Designing a minibinder against a bis(5'-nucleosyl)-tetraphosphatase

The target is the symmetrical bis(5'-nucleosyl)-tetraphosphatase of Ferroacidibacillus organovorans, or possibly one domain of it: MMEEIKKRVKARLSPHRFAHVEGVAKTAVKLAAIHGIDEKRAELAAWLHDYYREDSRESLVHLAEEVAFVIGEQPTPLLHGPLMAARLSLDFGIDDSEVREAIAVHTIGDPAMGPVAQVLFVADLIEPGRTFASARPVRAVAERDLARAVAMTADATIEHLLSAHLPIAKETVALRNLIWKRIDETT

The starting binder, our first lead, has 68 residues: DDDDDDFSDEEDPEYVEIEKKIMKELDKANALEVRWIIYETEQNEFGLDESARERVLRKARRVLARLQ

Co-folded model of the target and the binder:
């Protein structure tokens, strides 16, 4: 199953995007192992999270119609995760709710997201091919404190969007507010 | 007389197709979509080389100015 998934991902994505997916998968499995989180689910979610990343909006609209997924006015870069999650059963025969959740929320996060989603969210920022300055502080904490890494990843996302004058999803804000509050309460 | 035959970026057809798709998207994008494309191009999310990124950014900024 995993080897067939890797072949399909390689066939769909450019070499540049495929290398990123490989890096995310390796990072996600490592973080999952360190934090006692399901490695198989983390690996599946990582390999599939960007499957539709390089599709045109026209292609995404067509794919969405097949599964009654509603596309509104969201920008194209925010559609690929939720759409892949909605198509997981049809395209790959995967019905795992934790894998589906992780893929669905990987771009913006969610305050209620579970451990597999948390691992993928962090891995997408810190995989070795990422050169963002914001990745370095998150890498420094990810192996010892996953919750802090999640909050810092959400903060990095917000900082990037602010600098680009782009909208910030309320889910990203709610996620970082929730986790920093929890961290403050436990120290 | 066929100096164009030595164009090195023709050796990567996936790269040419990615730029072409982005240029097509820019023709029908609203201002928000254009801002996203500018951001993604600056972050090299598309894996374009420097000259391709410059072409995309030049068109995207022109489109954005027209929409505002």
């Amino acid at each position: 199953m995993m080897e067939e998934i890797k072949k399909r991902v390689k066939a769909r994505l450019s070499p540049h995007r495929f290398a990123h997916v490989e890096g995310v998968a390796k990072t996600a499995v490592k973080l999952a192992a360190i934090h006692g989180i399901d490695e198989k689910r983390a690996e599946l979610a990582a390999w599939l999270h960007d499957y539709y990343r390089e599709d045109s909006r026209e292609s995404l609209v067509h794919l969405a119609e097949e599964v009654a997924f509603v596309i509104g006015e969201q920008p194209t870069p925010l559609l690929h995760g939720p759409l892949m999650a909605a198509r997981l059963s049809l395209d790959f025969g995967i019905d795992d709710s934790e894998v589906r959740e992780a893929i669905a929320v990987h771009t913006i996060g969610d305050p209620a997201m579970g451990p597999v989603a948390q691992v993928l969210f962090v891995a997408d920022l810190i995989e070795p091919g990422r050169t963002f300055a914001s990745a370095r502080p998150v890498r420094a904490v990810a192996e010892r404190d996953l919750a802090r890494a999640v909050a810092m990843t959400a903060d990095a996302t917000i900082e990037h969007l602010l600098s680009a004058h782009l909208p910030i999803a309320k889910e990203t804000v709610a996620l970082r507010n929730l986790i920093w509050k929890r961290i403050d309460e436990t120290t | 007389d066929d100096d164009d035959d030595d164009f090195s970026d023709e050796e990567d057809p996936e790269y040419v197709e990615i730029e072409k798709k982005i240029m097509k998207e820019l023709d029908k994008a609203n201002a928000l979509e254009v801002r996203w494309i500018i951001y993604e191009t600056e972050q090299n999310e598309f894996g374009l080389d420097e000259s391709a990124r410059e072409r995309v950014l030049r068109k995207a900024r022109r489109v954005l100015a027209r929409l505002q």

On the target, the site combines a nonpolar patch (Pro75, Pro77, Leu78, Leu161, Leu166 and Pro167) with the positive charges of Arg17, Arg53, Arg57 and Arg130. The binder meets it mainly through its second helix and the following loop. All structures and binding effects here are computed, not measured.

The first candidate changes glutamate 14 to glycine and glutamate 40 to asparagine. Glu14, in the first helix, rests on target Pro15; Glu40, in the second, forms a salt bridge with target Arg53 and lies against Pro77. Can you tell what this does to predicted affinity?

Result: It lowers it. The binder can no longer be placed reliably. Losing the salt bridge is a plausible cause, but either substitution could be responsible.

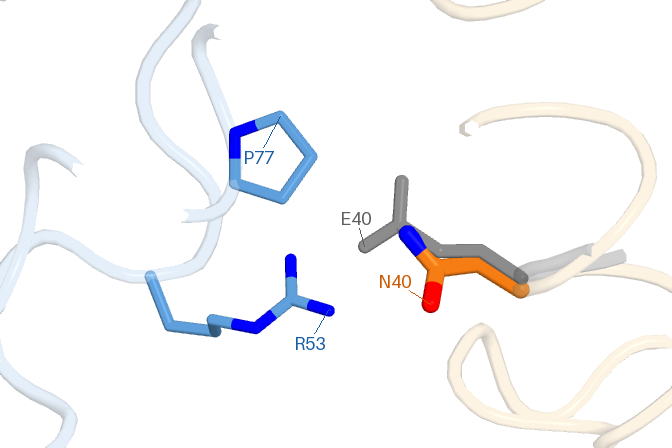
Glutamate 40 to asparagine beside target Arg53 and Pro77, with the old side chain gray, the new one orange and target residues blue. These views use one predicted model apiece and draw its polar contacts as dashes; only those that persist from model to model count as bonds in the text.

Next come glutamate 33 to glutamine and glutamate 40 to tryptophan. These second-helix glutamates pair with target Arg57 and Arg53, respectively. Judge this candidate: does predicted binding drop?

Result: Yes, it drops, and the binding geometry is uncertain. Both new side chains are neutral, so weaker attraction to the arginines may be the reason.

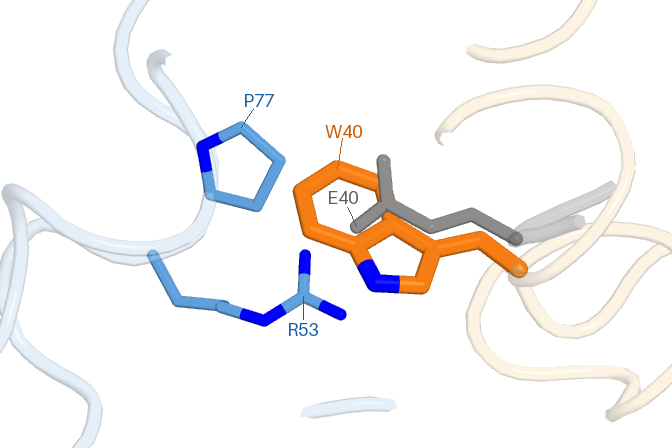
Glutamate 40 to tryptophan, with target Arg53 and Pro77.

In the binder's first helix, Ile18 grazes target Ser14 and Glu54, and binder Lys21 just reaches that same glutamate. If we change isoleucine 18 to aspartate and lysine 21 to arginine, do we lose affinity?

Result: No, predicted affinity is about the same, and the current lead stays. Asp18 puts a negative charge near target Glu54, while Arg21 remains marginal. These contacts may be too peripheral to matter much.

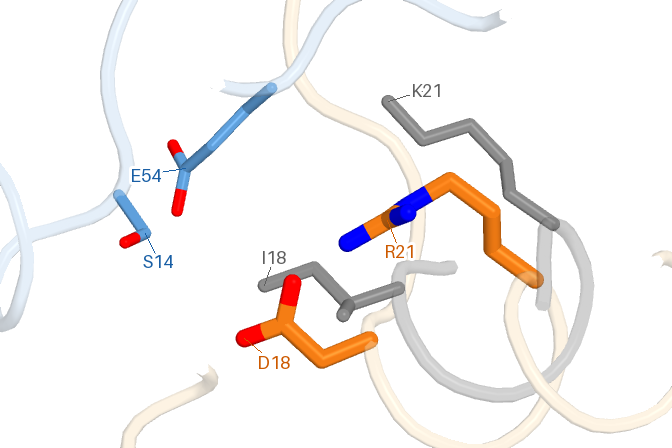
Isoleucine 18 to aspartate and lysine 21 to arginine, with target Ser14 and Glu54.

Binder Gly47, in the loop, only brushes target His16. What does glycine 47 to asparagine do to modelled affinity?

Result: It lowers it, leaving no dependable model of the complex. So faint a contact does not explain the loss. Perhaps the loop needs glycine's small size or backbone freedom.

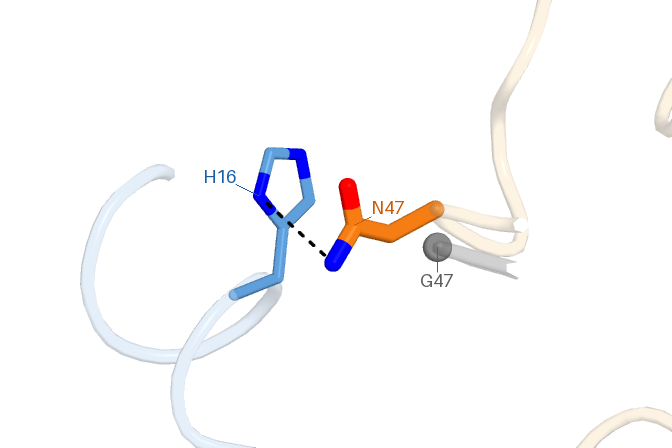
Glycine 47 to asparagine, with target His16.

Now judge glutamate 40 to isoleucine alone, at the binder position that meets target Arg53 and Pro77. Does predicted binding drop?

Result: Yes, it drops, and the binder's placement is in doubt. Isoleucine could suit a proline ring but cannot pair with arginine, which suggests that the charge of Glu40 matters.

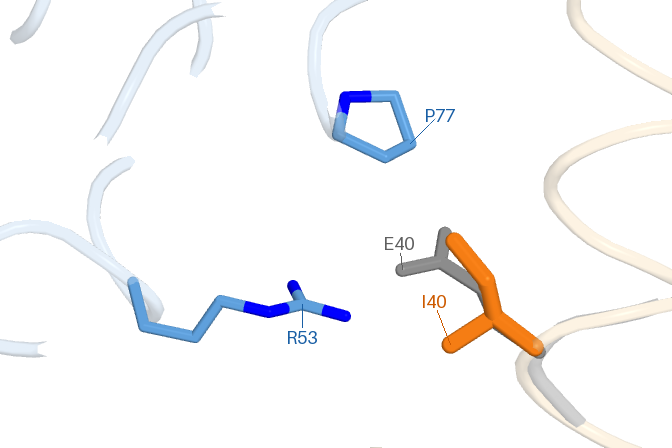
Glutamate 40 to isoleucine, with target Arg53 and Pro77.

The binder's loop residue Glu45 forms salt bridges with target Arg17, Arg53 and Arg130, and its backbone hydrogen-bonds to Arg17. Binder Gly47 skims target His16. If we change glutamate 45 to glycine and glycine 47 to alanine, do we lose affinity?

Result: Yes, predicted affinity falls sharply, and no trustworthy arrangement emerges. Removing the carboxylate from this arginine cluster is probably costly, though alanine may also strain the loop.

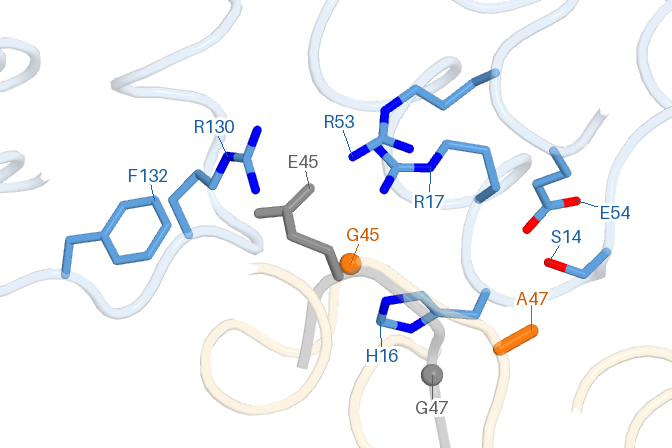
Glutamate 45 to glycine and glycine 47 to alanine, with target Ser14, His16, Arg17, Arg53, Glu54, Arg130 and Phe132.

Take lysine 28 to arginine with asparagine 44 to glutamine. Lys28, in the first helix, lightly touches target Glu58, and the loop backbone at Asn44 hydrogen-bonds to target His16. What happens to computed affinity?

Result: It is essentially unchanged, so the current lead stays. Arg28 remains a glancing contact and Gln44 keeps the hydrogen bond, presumably because a backbone bond needs no particular side chain.

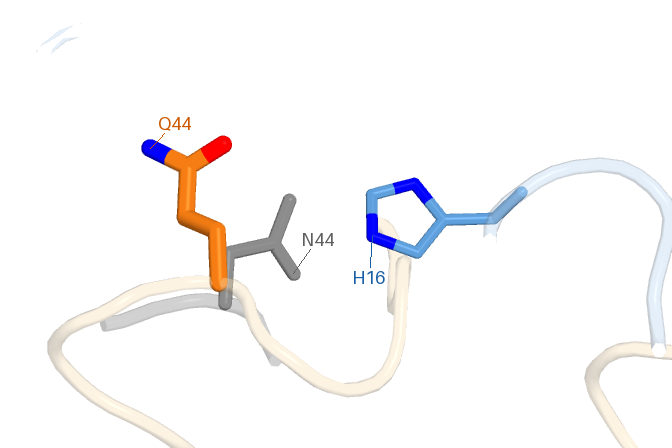
Asparagine 44 to glutamine, with target His16.

Gln43, at the end of the binder's second helix, leans on target Phe132. Judge glutamine 43 to valine: does predicted binding drop?

Result: No, it holds steady, and the substitution is not kept. Valine also sits against the aromatic ring, apparently serving about as well.

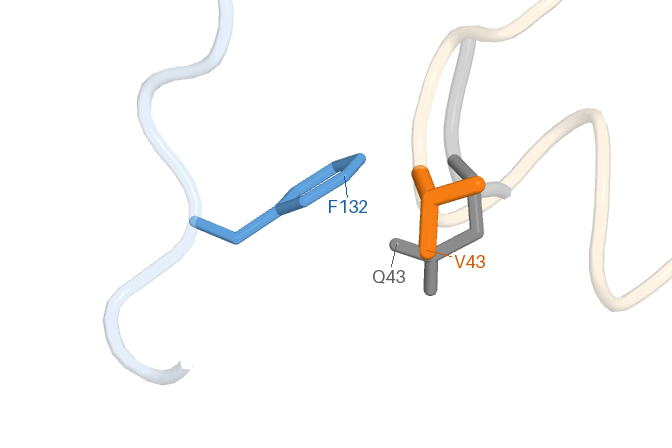
Glutamine 43 to valine, with target Phe132.

On the second helix, binder Leu32 touches target Pro167, and binder Trp36 spreads across target Pro75, Pro77, Leu78, Leu161 and Leu166. If we change leucine 32 to isoleucine and tryptophan 36 to aspartate, do we lose affinity?

Result: Yes, expected affinity falls steeply, and the new contacts cannot be assigned with confidence. A small charged group replacing a broad ring on a nonpolar patch is the likelier cause, although the two substitutions are not separated.

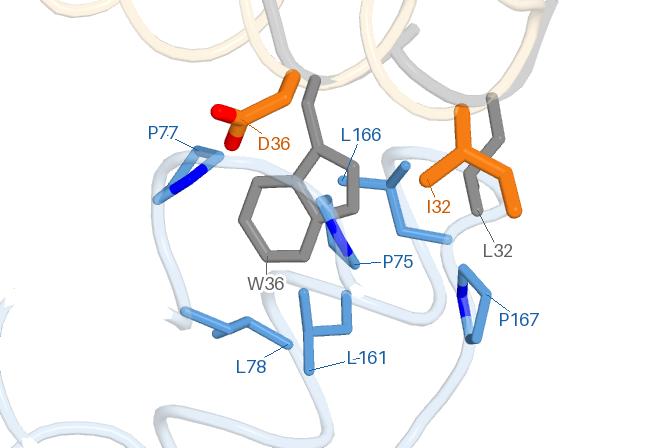
Tryptophan 36 to aspartate and leucine 32 to isoleucine, overlaid on the current lead's pose, with target Pro75, Pro77, Leu78, Leu161, Leu166 and Pro167.

Consider isoleucine 18 to tyrosine with glutamate 45 to serine. Binder Ile18 sits at the fringe of target Ser14 and Glu54, while binder Glu45 engages target Arg17, Arg53 and Arg130. What does the pair do to predicted affinity?

Result: It lowers it, and the modelled complex is unreliable. Serine cannot replace the salt bridges, which again points to Glu45, but the bulky tyrosine may contribute.

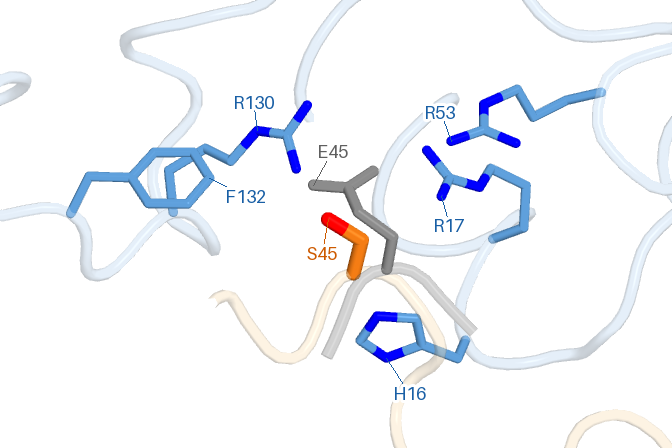
Glutamate 45 to serine, with target His16, Arg17, Arg53, Arg130 and Phe132.

Judge glutamine 43 to glutamate, which adds a charge where the binder rests on target Phe132. Does computed binding drop?

Result: No, it stays about level, and the current lead is retained. Glu43 keeps the contact. With glutamine, valine and glutamate faring alike, this position seems tolerant.

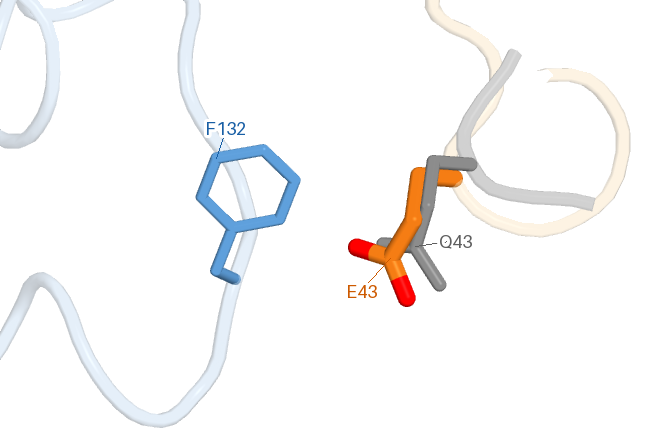
Glutamine 43 to glutamate, with target Phe132.

Arg35, on the binder's second helix, makes only slight contact with target His165 and Leu166. If we change arginine 35 to methionine, do we lose affinity?

Result: No, we gain a great deal of predicted affinity, and this candidate becomes the current lead. Met35 settles against both residues. Elsewhere, binder Glu14 gains contact with target Ser14, binder Leu32 reaches target Pro75, and binder Glu33 hydrogen-bonds to the backbone of target Thr76. A flexible nonpolar side chain probably suits Leu166 better, and shedding a positive charge may help at an arginine-rich site.

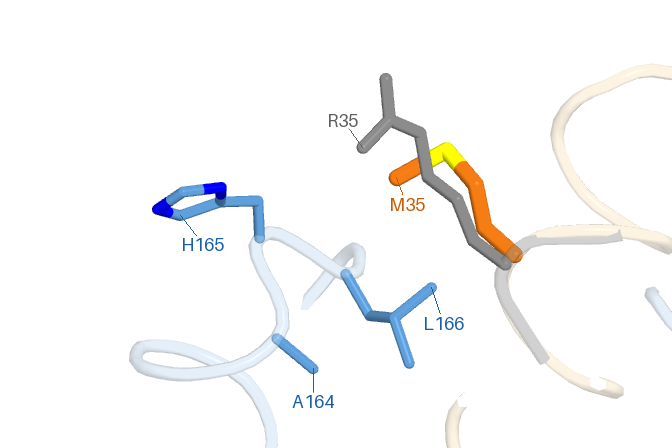
Arginine 35 to methionine, with target Ala164, His165 and Leu166.

With Met35 in place, binder Trp36 still covers target Pro75, Pro77, Leu78, Leu161 and Leu166. What does tryptophan 36 to tyrosine do to modelled affinity?

Result: It leaves it roughly unchanged, and tryptophan stays. Tyr36 holds target Pro75, Pro77 and Leu166 but gives up Leu78 and Leu161, and binder Glu14 loses target Ser14. A smaller aromatic ring apparently covers enough of the patch.

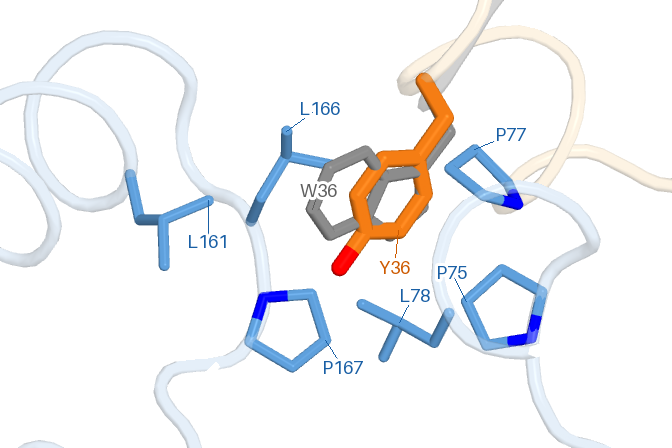
Tryptophan 36 to tyrosine, with target Pro75, Pro77, Leu78, Leu161, Leu166 and Pro167.

In the current lead, Glu33 pairs with target Arg57 and lies against Thr76, hydrogen-bonding to its side chain and backbone. Binder Asn44 now only grazes target His16. Judge glutamate 33 to aspartate with asparagine 44 to glycine: does predicted binding drop?

Result: No, it climbs, and both substitutions join the current lead. Asp33 keeps all of glutamate's contacts, and the Gly44 backbone hydrogen-bonds to target His16, although binder Glu14 loses target Ser14. The shorter acid may fit more snugly, or glycine may let the loop settle; neither can be credited alone.

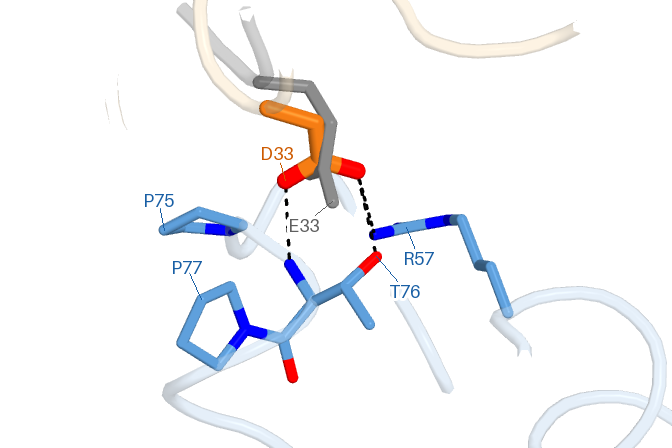
Glutamate 33 to aspartate, with target Arg57, Pro75, Thr76 and Pro77.

Binder Lys21 now hydrogen-bonds to the backbone of target Glu54, and binder Glu40 still meets target Arg53 and Pro77. If we change lysine 21 to arginine and glutamate 40 to leucine, do we lose affinity?

Result: Yes, predicted affinity falls, and neither substitution is kept. Arg21 preserves the hydrogen bond and Leu40 still touches the proline, but the salt bridge is gone. That is the likely cause, consistent with every other replacement of Glu40.

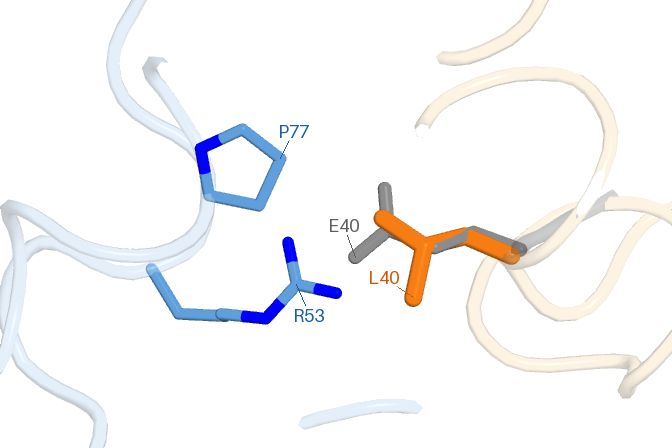
Glutamate 40 to leucine, with target Arg53 and Pro77.

The best design carries arginine 35 to methionine, glutamate 33 to aspartate and asparagine 44 to glycine. Its interface is modelled with confidence, and it is predicted to bind far better than the starting binder.

Its sequence is: DDDDDDFSDEEDPEYVEIEKKIMKELDKANALDVMWIIYETEQGEFGLDESARERVLRKARRVLARLQ

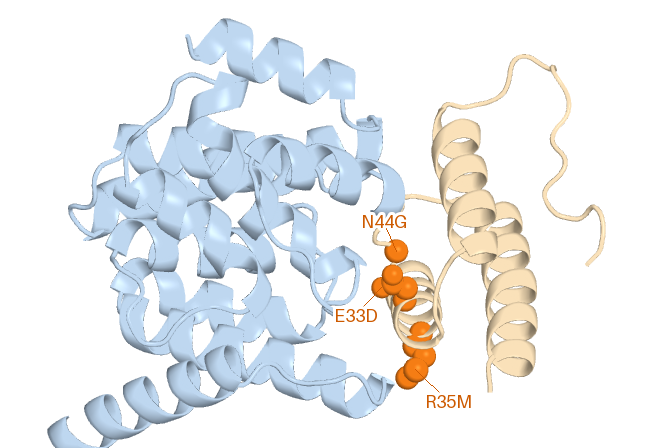
The final complex, with the target pale blue, the binder pale orange and the side chains that differ from the start as orange spheres.

The predictions favor a binder that covers the target's nonpolar patch and meets its arginines with acids. For the patch, they favor an aromatic ring at binder position 36, tryptophan or tyrosine, and methionine at 35 against target Leu166. Binder Leu32 and Tyr39 flank these, the latter hydrogen-bonding to target His160, though neither is tested alone. For the charges, they favor binder Glu40 facing target Arg53, binder Glu45 among target Arg17, Arg53 and Arg130, and an acid at 33 facing target Arg57, best seen as aspartate alongside glycine at 44.

Binder position 43 appears permissive, as do 18, 21 and 28 on thinner evidence. The predictions argue against neutral replacements for the acids at 40 and 45, a small charged residue at 36, and added bulk at Gly47.